# Varying an antibody Fv against a Pseudomonas KTSC domain

The target is a KTSC domain-containing protein from an unclassified Pseudomonas.

Target sequence: MQRYKNLSGESGVIAFEIREGAILIEFHDQSLYLYNTEKPGTAALAQLQKLANAGQGLNSYITRHIGKNYFDKIR

Starting Fv, numbered sequentially along each chain: VH: EVQLVQSGAEVKKPGESLKISCQAFGYTFSSHSIEWIRQMPGQGLEWIGLIDPGSSVTNYNENFKGQATLSADKSSSTAYLQWSSLKASDTAMYFCAREIPIGPFGSALAYWGQGTMVTVSS VL: DVVMTQTPLSLPVTPGEPASISCTSGQSLLDSDGNTYLHWYLQKPGQSPKLLIYKVSNRASGVPDRFSGSGSGTDFTLKISRVEAEDVGVYFCSQLKQRLATFGQGTKLEIK

Computed backbone of the complex, before any changes:
């Protein structure tokens, strides 16, 4: 897991891991979510990976556009 | 320090349109949503909608679809609320606010602009 | 559309005494992730609202510990253990979920 830069200092995302066709995202409560090409789909997944690498806007994007459209809750 | 600065008060007549601005300072504009809330005189708070400047996605309160239009200009770090065909009942203080995500499925409104008073009278 | 109902709408309080404000939602605010996205805001006279409590019981930065929140499901309470003059204003409960935000009607706290 790579640490999320959290450039705003106010994000609840603490870490992520980019995989082929997927991303894992960990929140401050230690919950862990898997997103892939099935859920939320290819276009949304690409945006998640972009925002994760950028270190800002990821949590807001998830809250507003992805919601519960994750593939699996790992933890 | 995060700061949201809104445009000045406006006096309008019924049927006119409105465009008010909310300029953001102290953070990367595209990293958080801007939300709009109004408060009619002596009354509570009413959510209008949000815009995500990074993706340009908007969500609106169903009661205001077709009336409110939200936009953002990343080059000036400014969000806009446009309102078509104003009625006297649209007289209110209009606030912009920046969300802060507090989990995977929810946010809170941590930073608020000073408000823009809009008076619509015949 | 989640209706948020606050009681009382007006709350006169003697300084130094406790105060309690109730917020009831028309639907459970418990999310499937175990979080409850219920917040409290304070709007002091002539000011914009400010975040006071988030997710039921977490105080926002700079909020004194005399403010506490509690509740679950549909019923929530904001308590002030000892009211001070600076606590005057209108208190709003709210919920903010993915596509919808709603606010209670507000409770005006005033010194008698």

No experiment backs the structures or binding outcomes below; all are predictions.

## 1. VH F105→V

VH F105 sits in CDR-H3, with no assignable contacts because the starting design has no reliable pose. Could valine boost binding? No, predicted binding stays about level. The smaller side chain leaves the pose unresolved, and the starting design remains the parent.

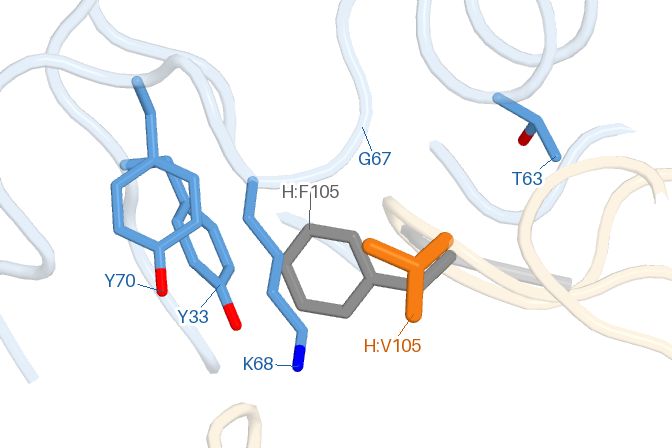
VH F105→V near target Y33, K68 and Y70, with the old side chain gray, the new one orange and target residues blue. In every panel, a dashed line is a polar contact in that particular model; some don't hold up in repeat predictions, and the text doesn't count them.

## 2. VH F105→E

Here the same phenylalanine gives way to a negative charge. Would you keep this variant or drop it? Drop it; predicted binding suffers. The pose is still uncertain, so no contact explains why.

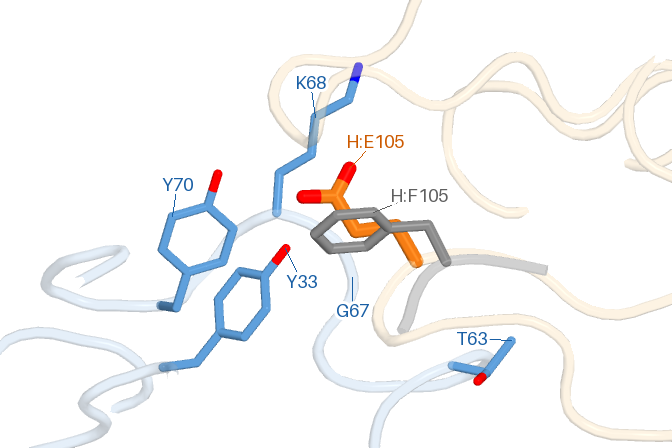
VH F105→E near target Y33, K68 and Y70.

## 3. VH D52→N, P101→G and P104→S

These changes remove a CDR-H2 charge and two CDR-H3 prolines, none with known contacts. Do they give the target a stronger partner? No, a weaker one is predicted. Losing prolines may loosen the loop, but without a dependable pose that is a guess.

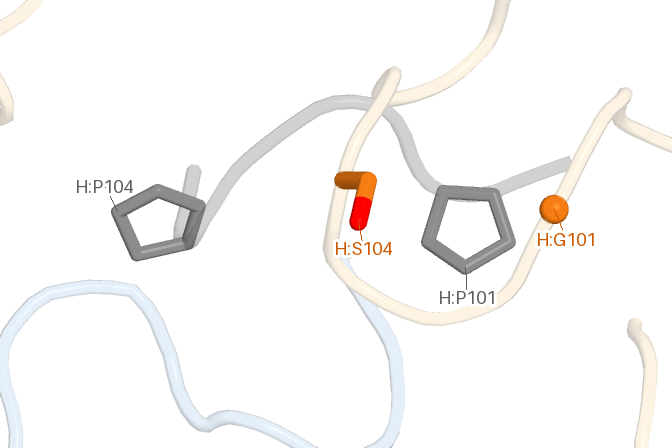
VH P101→G and P104→S, with the two designs superimposed.

## 4. VH I100→F and F105→N

CDR-H3 gains a ring at one unplaced position and loses one at another. Does that strengthen, weaken or preserve binding? It weakens it, by this estimate. No convincing pose emerges, and neither change can be blamed alone.

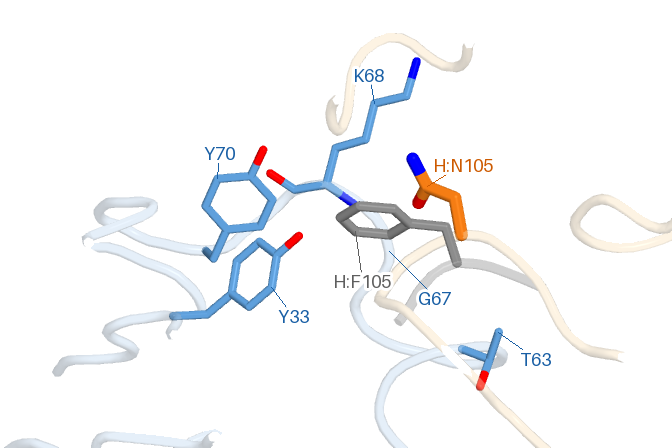
VH F105→N near target Y33, K68 and Y70.

## 5. VH I100→F, P101→K and G106→R

Three CDR-H3 residues, again without known partners, become a ring and two positive charges. Could this boost binding? No, it likely reduces it. The pose stays unsettled, and the starting design is still the parent.

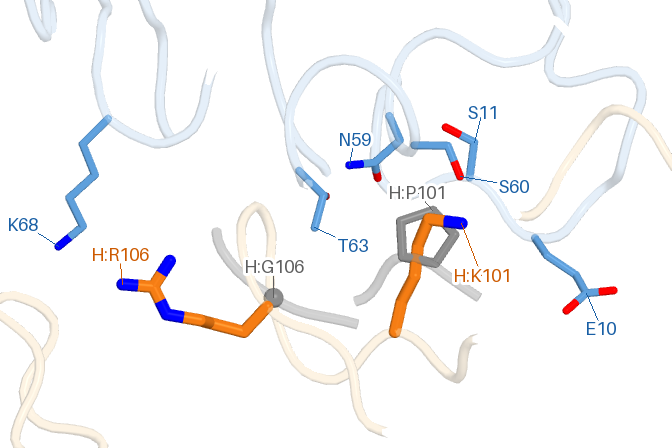
VH P101→K and G106→R near target E10, N59, T63 and K68.

## 6. VH P101→F, P104→K and Y111→L

Two prolines and a tyrosine are replaced in CDR-H3, whose contacts are so far undefined. Keep or drop? Keep it; predicted binding improves greatly, and this becomes the parent.

A credible pose appears. VH F101 packs against target E10 and S11 in a loop and N59 and S60 in a helix. VH K104 lies against target strand residues F27 and Y33 and forms a salt bridge with D29. VH L111 makes no lasting contact. The first two plausibly anchor CDR-H3, though no change is tested alone.

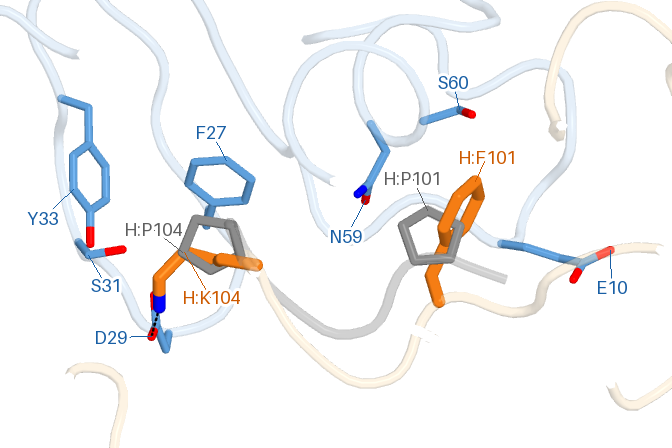
VH P101→F and P104→K among target E10, F27, D29, Y33, N59 and S60.

## 7. VH R98→T and F105→L

In the new parent, VH R98 forms a salt bridge with target E10, while VH F105 rests against target Y33, G67, K68 and Y70. Do threonine and leucine make a stronger partner? No, a far weaker one is predicted, and the pose becomes unreliable. Threonine cannot supply the charge and leucine lacks the flat ring; either loss could be responsible.

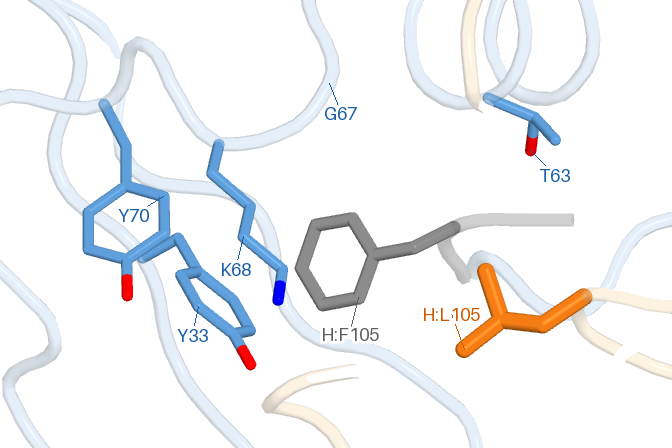
VH F105→L near target Y33, G67, K68 and Y70, with the two designs superimposed.

## 8. VH S33→L

VH S33, in CDR-H1, makes a backbone hydrogen bond to target S60. Will leucine strengthen, weaken or preserve binding? It weakens it sharply, by this estimate, leaving no trustworthy pose. Leucine has the same backbone, so the likely trouble is bulk so close to the target helix.

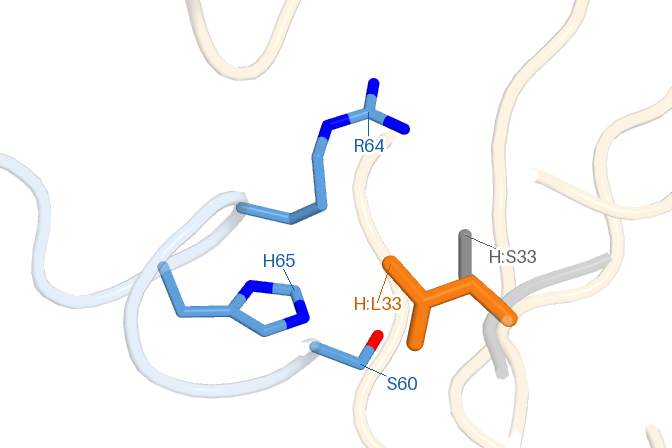
VH S33→L near target S60, R64 and H65, with the two designs superimposed.

## 9. VH H32→I, K104→Y and F105→H

VH H32 touches target E10, VH K104 pairs with target D29, and VH F105 occupies the patch by target Y33 and Y70. Could replacing all three boost binding? No, it likely cuts it severely. The pose is no longer dependable, perhaps because two polar partners for acidic residues vanish while a greasy ring turns polar.

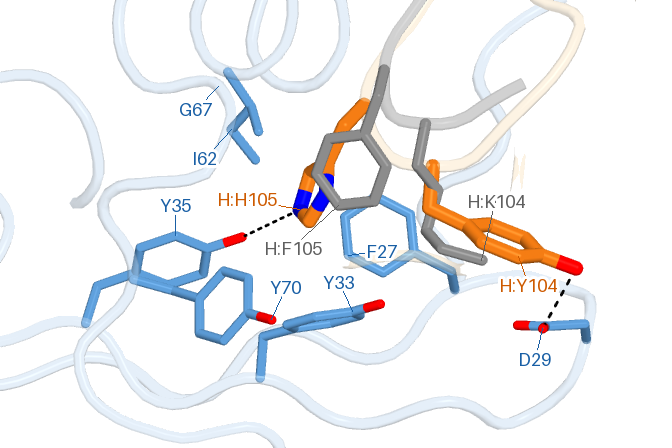
VH K104→Y and F105→H near target F27, D29, Y33 and Y70.

## 10. VH F101→I

VH F101 spans target E10, S11, N59 and S60. Is isoleucine worth keeping? No; predicted binding suffers badly.

VH I101 contacts target N59, S60 and T63 but misses E10 and S11. VH H32 and S33 gain hydrogen bonds, while VH D52 loses its bond to target S60. This single change suggests that being hydrophobic is not enough: the ring's reach from helix to loop seems to matter.

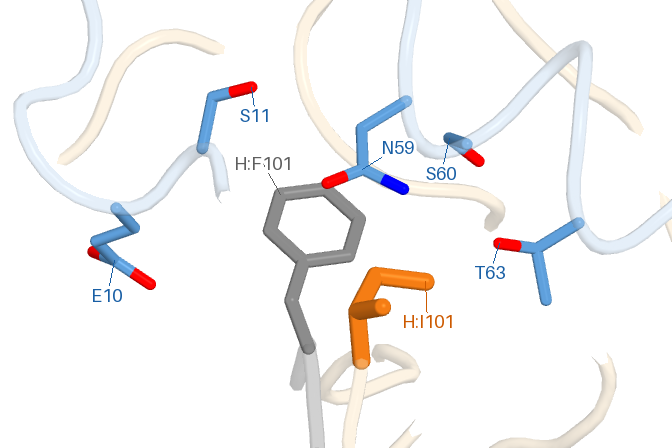
VH F101→I among target E10, S11, N59, S60 and T63.

## 11. VH V57→D, F101→Q and G106→H

VH V57, in CDR-H2, packs against target Y61 and H65. VH F101 bridges loop and helix, and VH G106 grazes target T63. Is this variant a stronger partner? No, it is predicted to be weaker.

VH D57 hydrogen-bonds to target Y61 but leaves H65, VH Q101 retains only target N59, and VH H106 brushes target T63 and K68. VH K104 gains hydrogen bonds, but VH E99 loses its salt bridge with target R64. The missing ring is a reasonable suspect, though not isolated here.

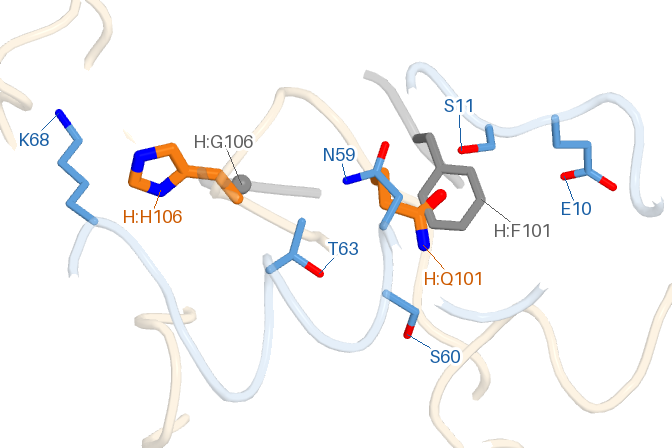
VH F101→Q and G106→H near target E10, N59, T63 and K68.

## 12. VH D52→I and K104→N

VH D52 hydrogen-bonds to target S60, and VH K104 contacts target F27, Y33 and D29. Do these changes strengthen, weaken or preserve binding? They strengthen it, by this estimate, and both carry forward in the new parent.

VH I52 packs against target S60 and Y61. VH N104 stays against target F27 and hydrogen-bonds to D29 and S31. Nearby, VH E99 trades its salt bridge with target R64 for packing and a hydrogen bond to T63. Nonpolar contact on the helix and a short amide at D29 may both help; the credit cannot be divided.

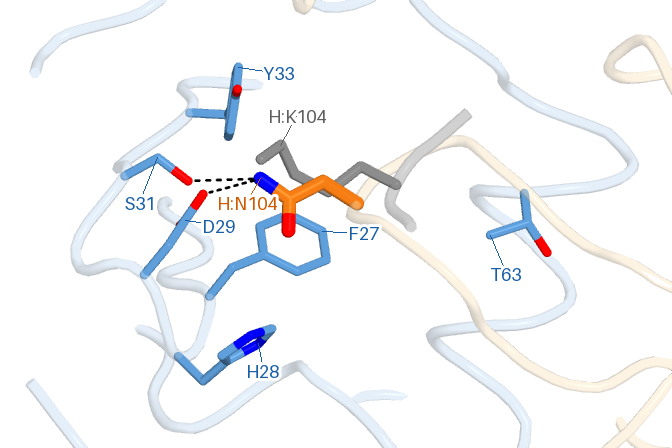
VH K104→N beside target F27, D29, S31 and Y33.

## 13. VH E99→W

VH E99, in CDR-H3, now hydrogen-bonds to target S60 and T63 and lies against R64. Could tryptophan boost binding? No, it likely causes a steep drop.

VH W99 packs against target N59, S60 and R64, but both hydrogen bonds disappear, as does the one from VH S107 to target T63. The target's two hydroxyls apparently need an acceptor more than a large ring.

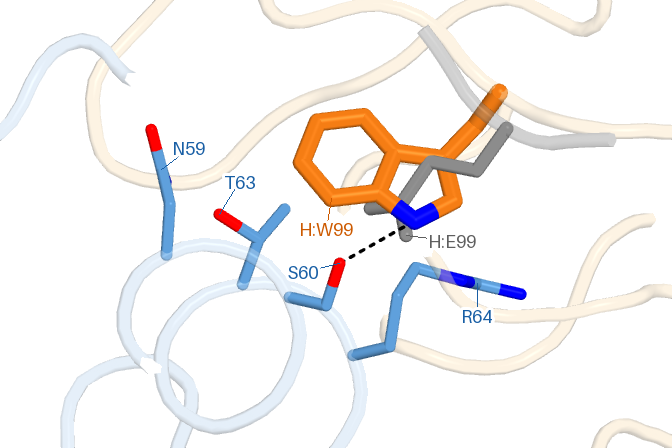
VH E99→W beside target N59, S60, T63 and R64.

## 14. VH F101→V and F105→I

VH F101 still links target E10 and S11 to the helix, and VH F105 contacts target Y33, I62, G67, K68 and Y70. Would you keep two branched replacements? Drop them; predicted binding falls a long way.

VH V101 reaches only target N59 and T63, and VH I105 scarcely meets the target. CDR-H1 loses contact with target Q56, and VL K97 ends up near the like-charged target K68. The smaller side chains probably fill neither site, although variant 10 suggests the first change could be enough.

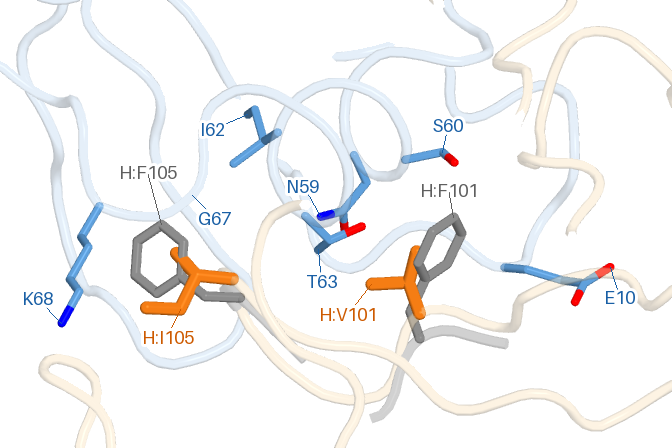
VH F101→V and F105→I near target E10, N59, I62, T63 and K68.

## 15. VL L30→V

VL L30, in CDR-L1, has no persistent contact with the target. Does valine make a stronger partner? No, a roughly equivalent one is predicted. It makes no steady contact either, which probably explains the tie, and the parent keeps leucine.

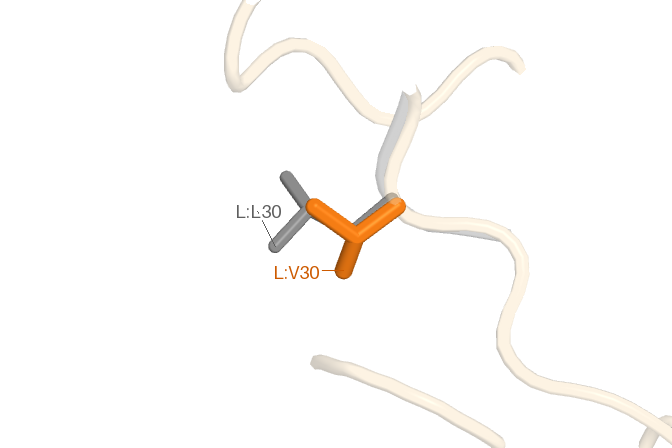
VL L30→V, with no target residue close enough to draw.

## 16. VH G106→Q

VH G106 only skims target T63. Does glutamine strengthen, weaken or preserve binding? It strengthens it, by this estimate, and joins the parent.

VH Q106 just brushes target T63 and K68. VH F101 adds contact with target T63, while VH E99 loses contact with target R64. These shifts do not clearly explain the gain; replacing a flexible glycine may steady CDR-H3.

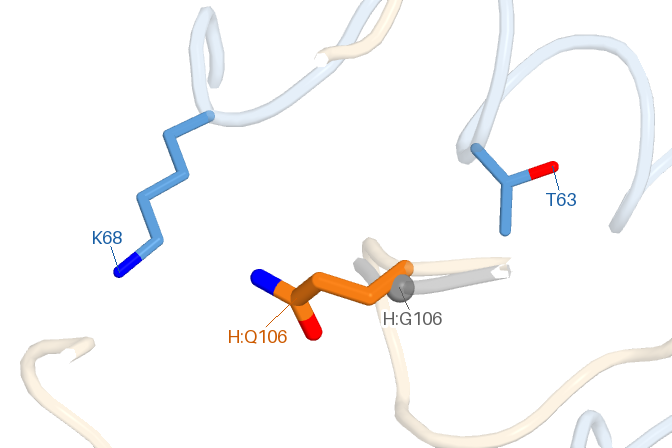
VH G106→Q near target T63 and K68.

## 17. VH I52→D, VH N104→P and VL R99→K

VH I52 packs against target S60, Y61 and R64. VH N104 hydrogen-bonds to target D29 and S31, and VL R99, in CDR-L3, to target H65. Could this trio boost binding? No, it likely reduces it greatly.

VH D52 hardly contacts the helix, VH P104 meets target F27 and Y33 without hydrogen bonds, and VL K99 merely grazes target R64. VH E99 also loses its bond to target T63. New bonds from VH S33 and VL Q98 apparently cannot offset losses at so many sites.

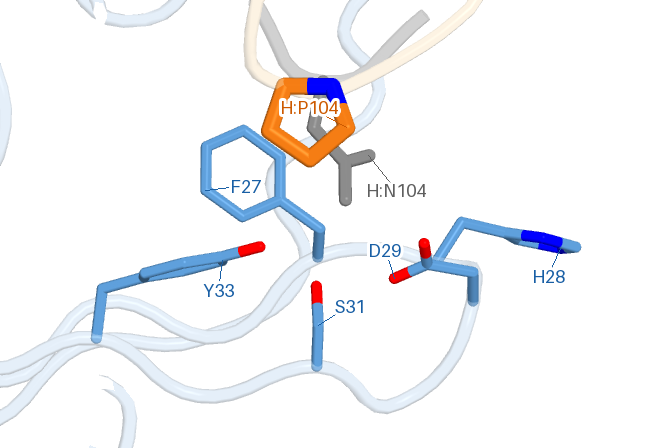
VH N104→P beside target F27, D29, S31 and Y33.

## What this target wants from a binder

The best design is variant 16, predicted to bind far better than the start. It carries VH D52→I, P101→F, P104→N, G106→Q and Y111→L.

Final sequence: VH: EVQLVQSGAEVKKPGESLKISCQAFGYTFSSHSIEWIRQMPGQGLEWIGLIIPGSSVTNYNENFKGQATLSADKSSSTAYLQWSSLKASDTAMYFCAREIFIGNFQSALALWGQGTMVTVSS VL: DVVMTQTPLSLPVTPGEPASISCTSGQSLLDSDGNTYLHWYLQKPGQSPKLLIYKVSNRASGVPDRFSGSGSGTDFTLKISRVEAEDVGVYFCSQLKQRLATFGQGTKLEIK

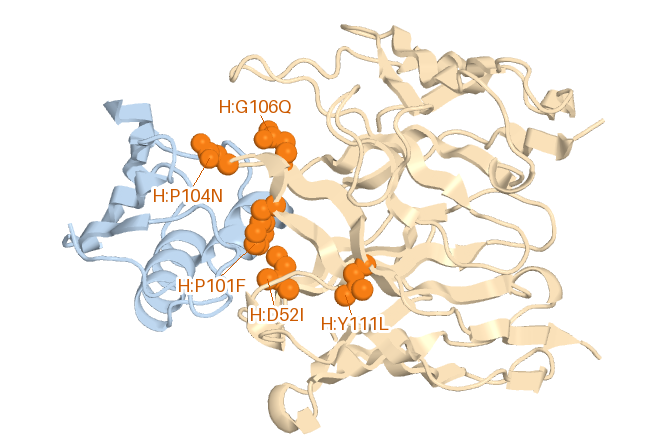
The final complex, with the target pale blue, the binder pale orange and side chains that differ from the start as orange spheres.

The predictions favor a binder that surrounds the target's N59–H65 helix. The best single-change evidence supports an aromatic ring at VH 101 reaching target E10 and S11, a hydrogen-bond acceptor at VH 99 for target S60 and T63, a small residue at VH 33, and glutamine over glycine at VH 106.

Combined changes point, less firmly, to phenylalanine at VH 105 by target Y33 and Y70, a nonpolar residue at VH 52 against target Y61, and a hydrogen-bond donor at VH 104 for target D29. They also favor keeping VH R98 for target E10 and VL R99 for target H65. Salt bridges from VH E35 to target R64 and VL D31 to target K68 add to the modelled interface but are untested.

The models argue against bulk at VH 33 or 99, trading the VH 101 ring for a branched side chain, and stripping polar partners from the target's acidic residues.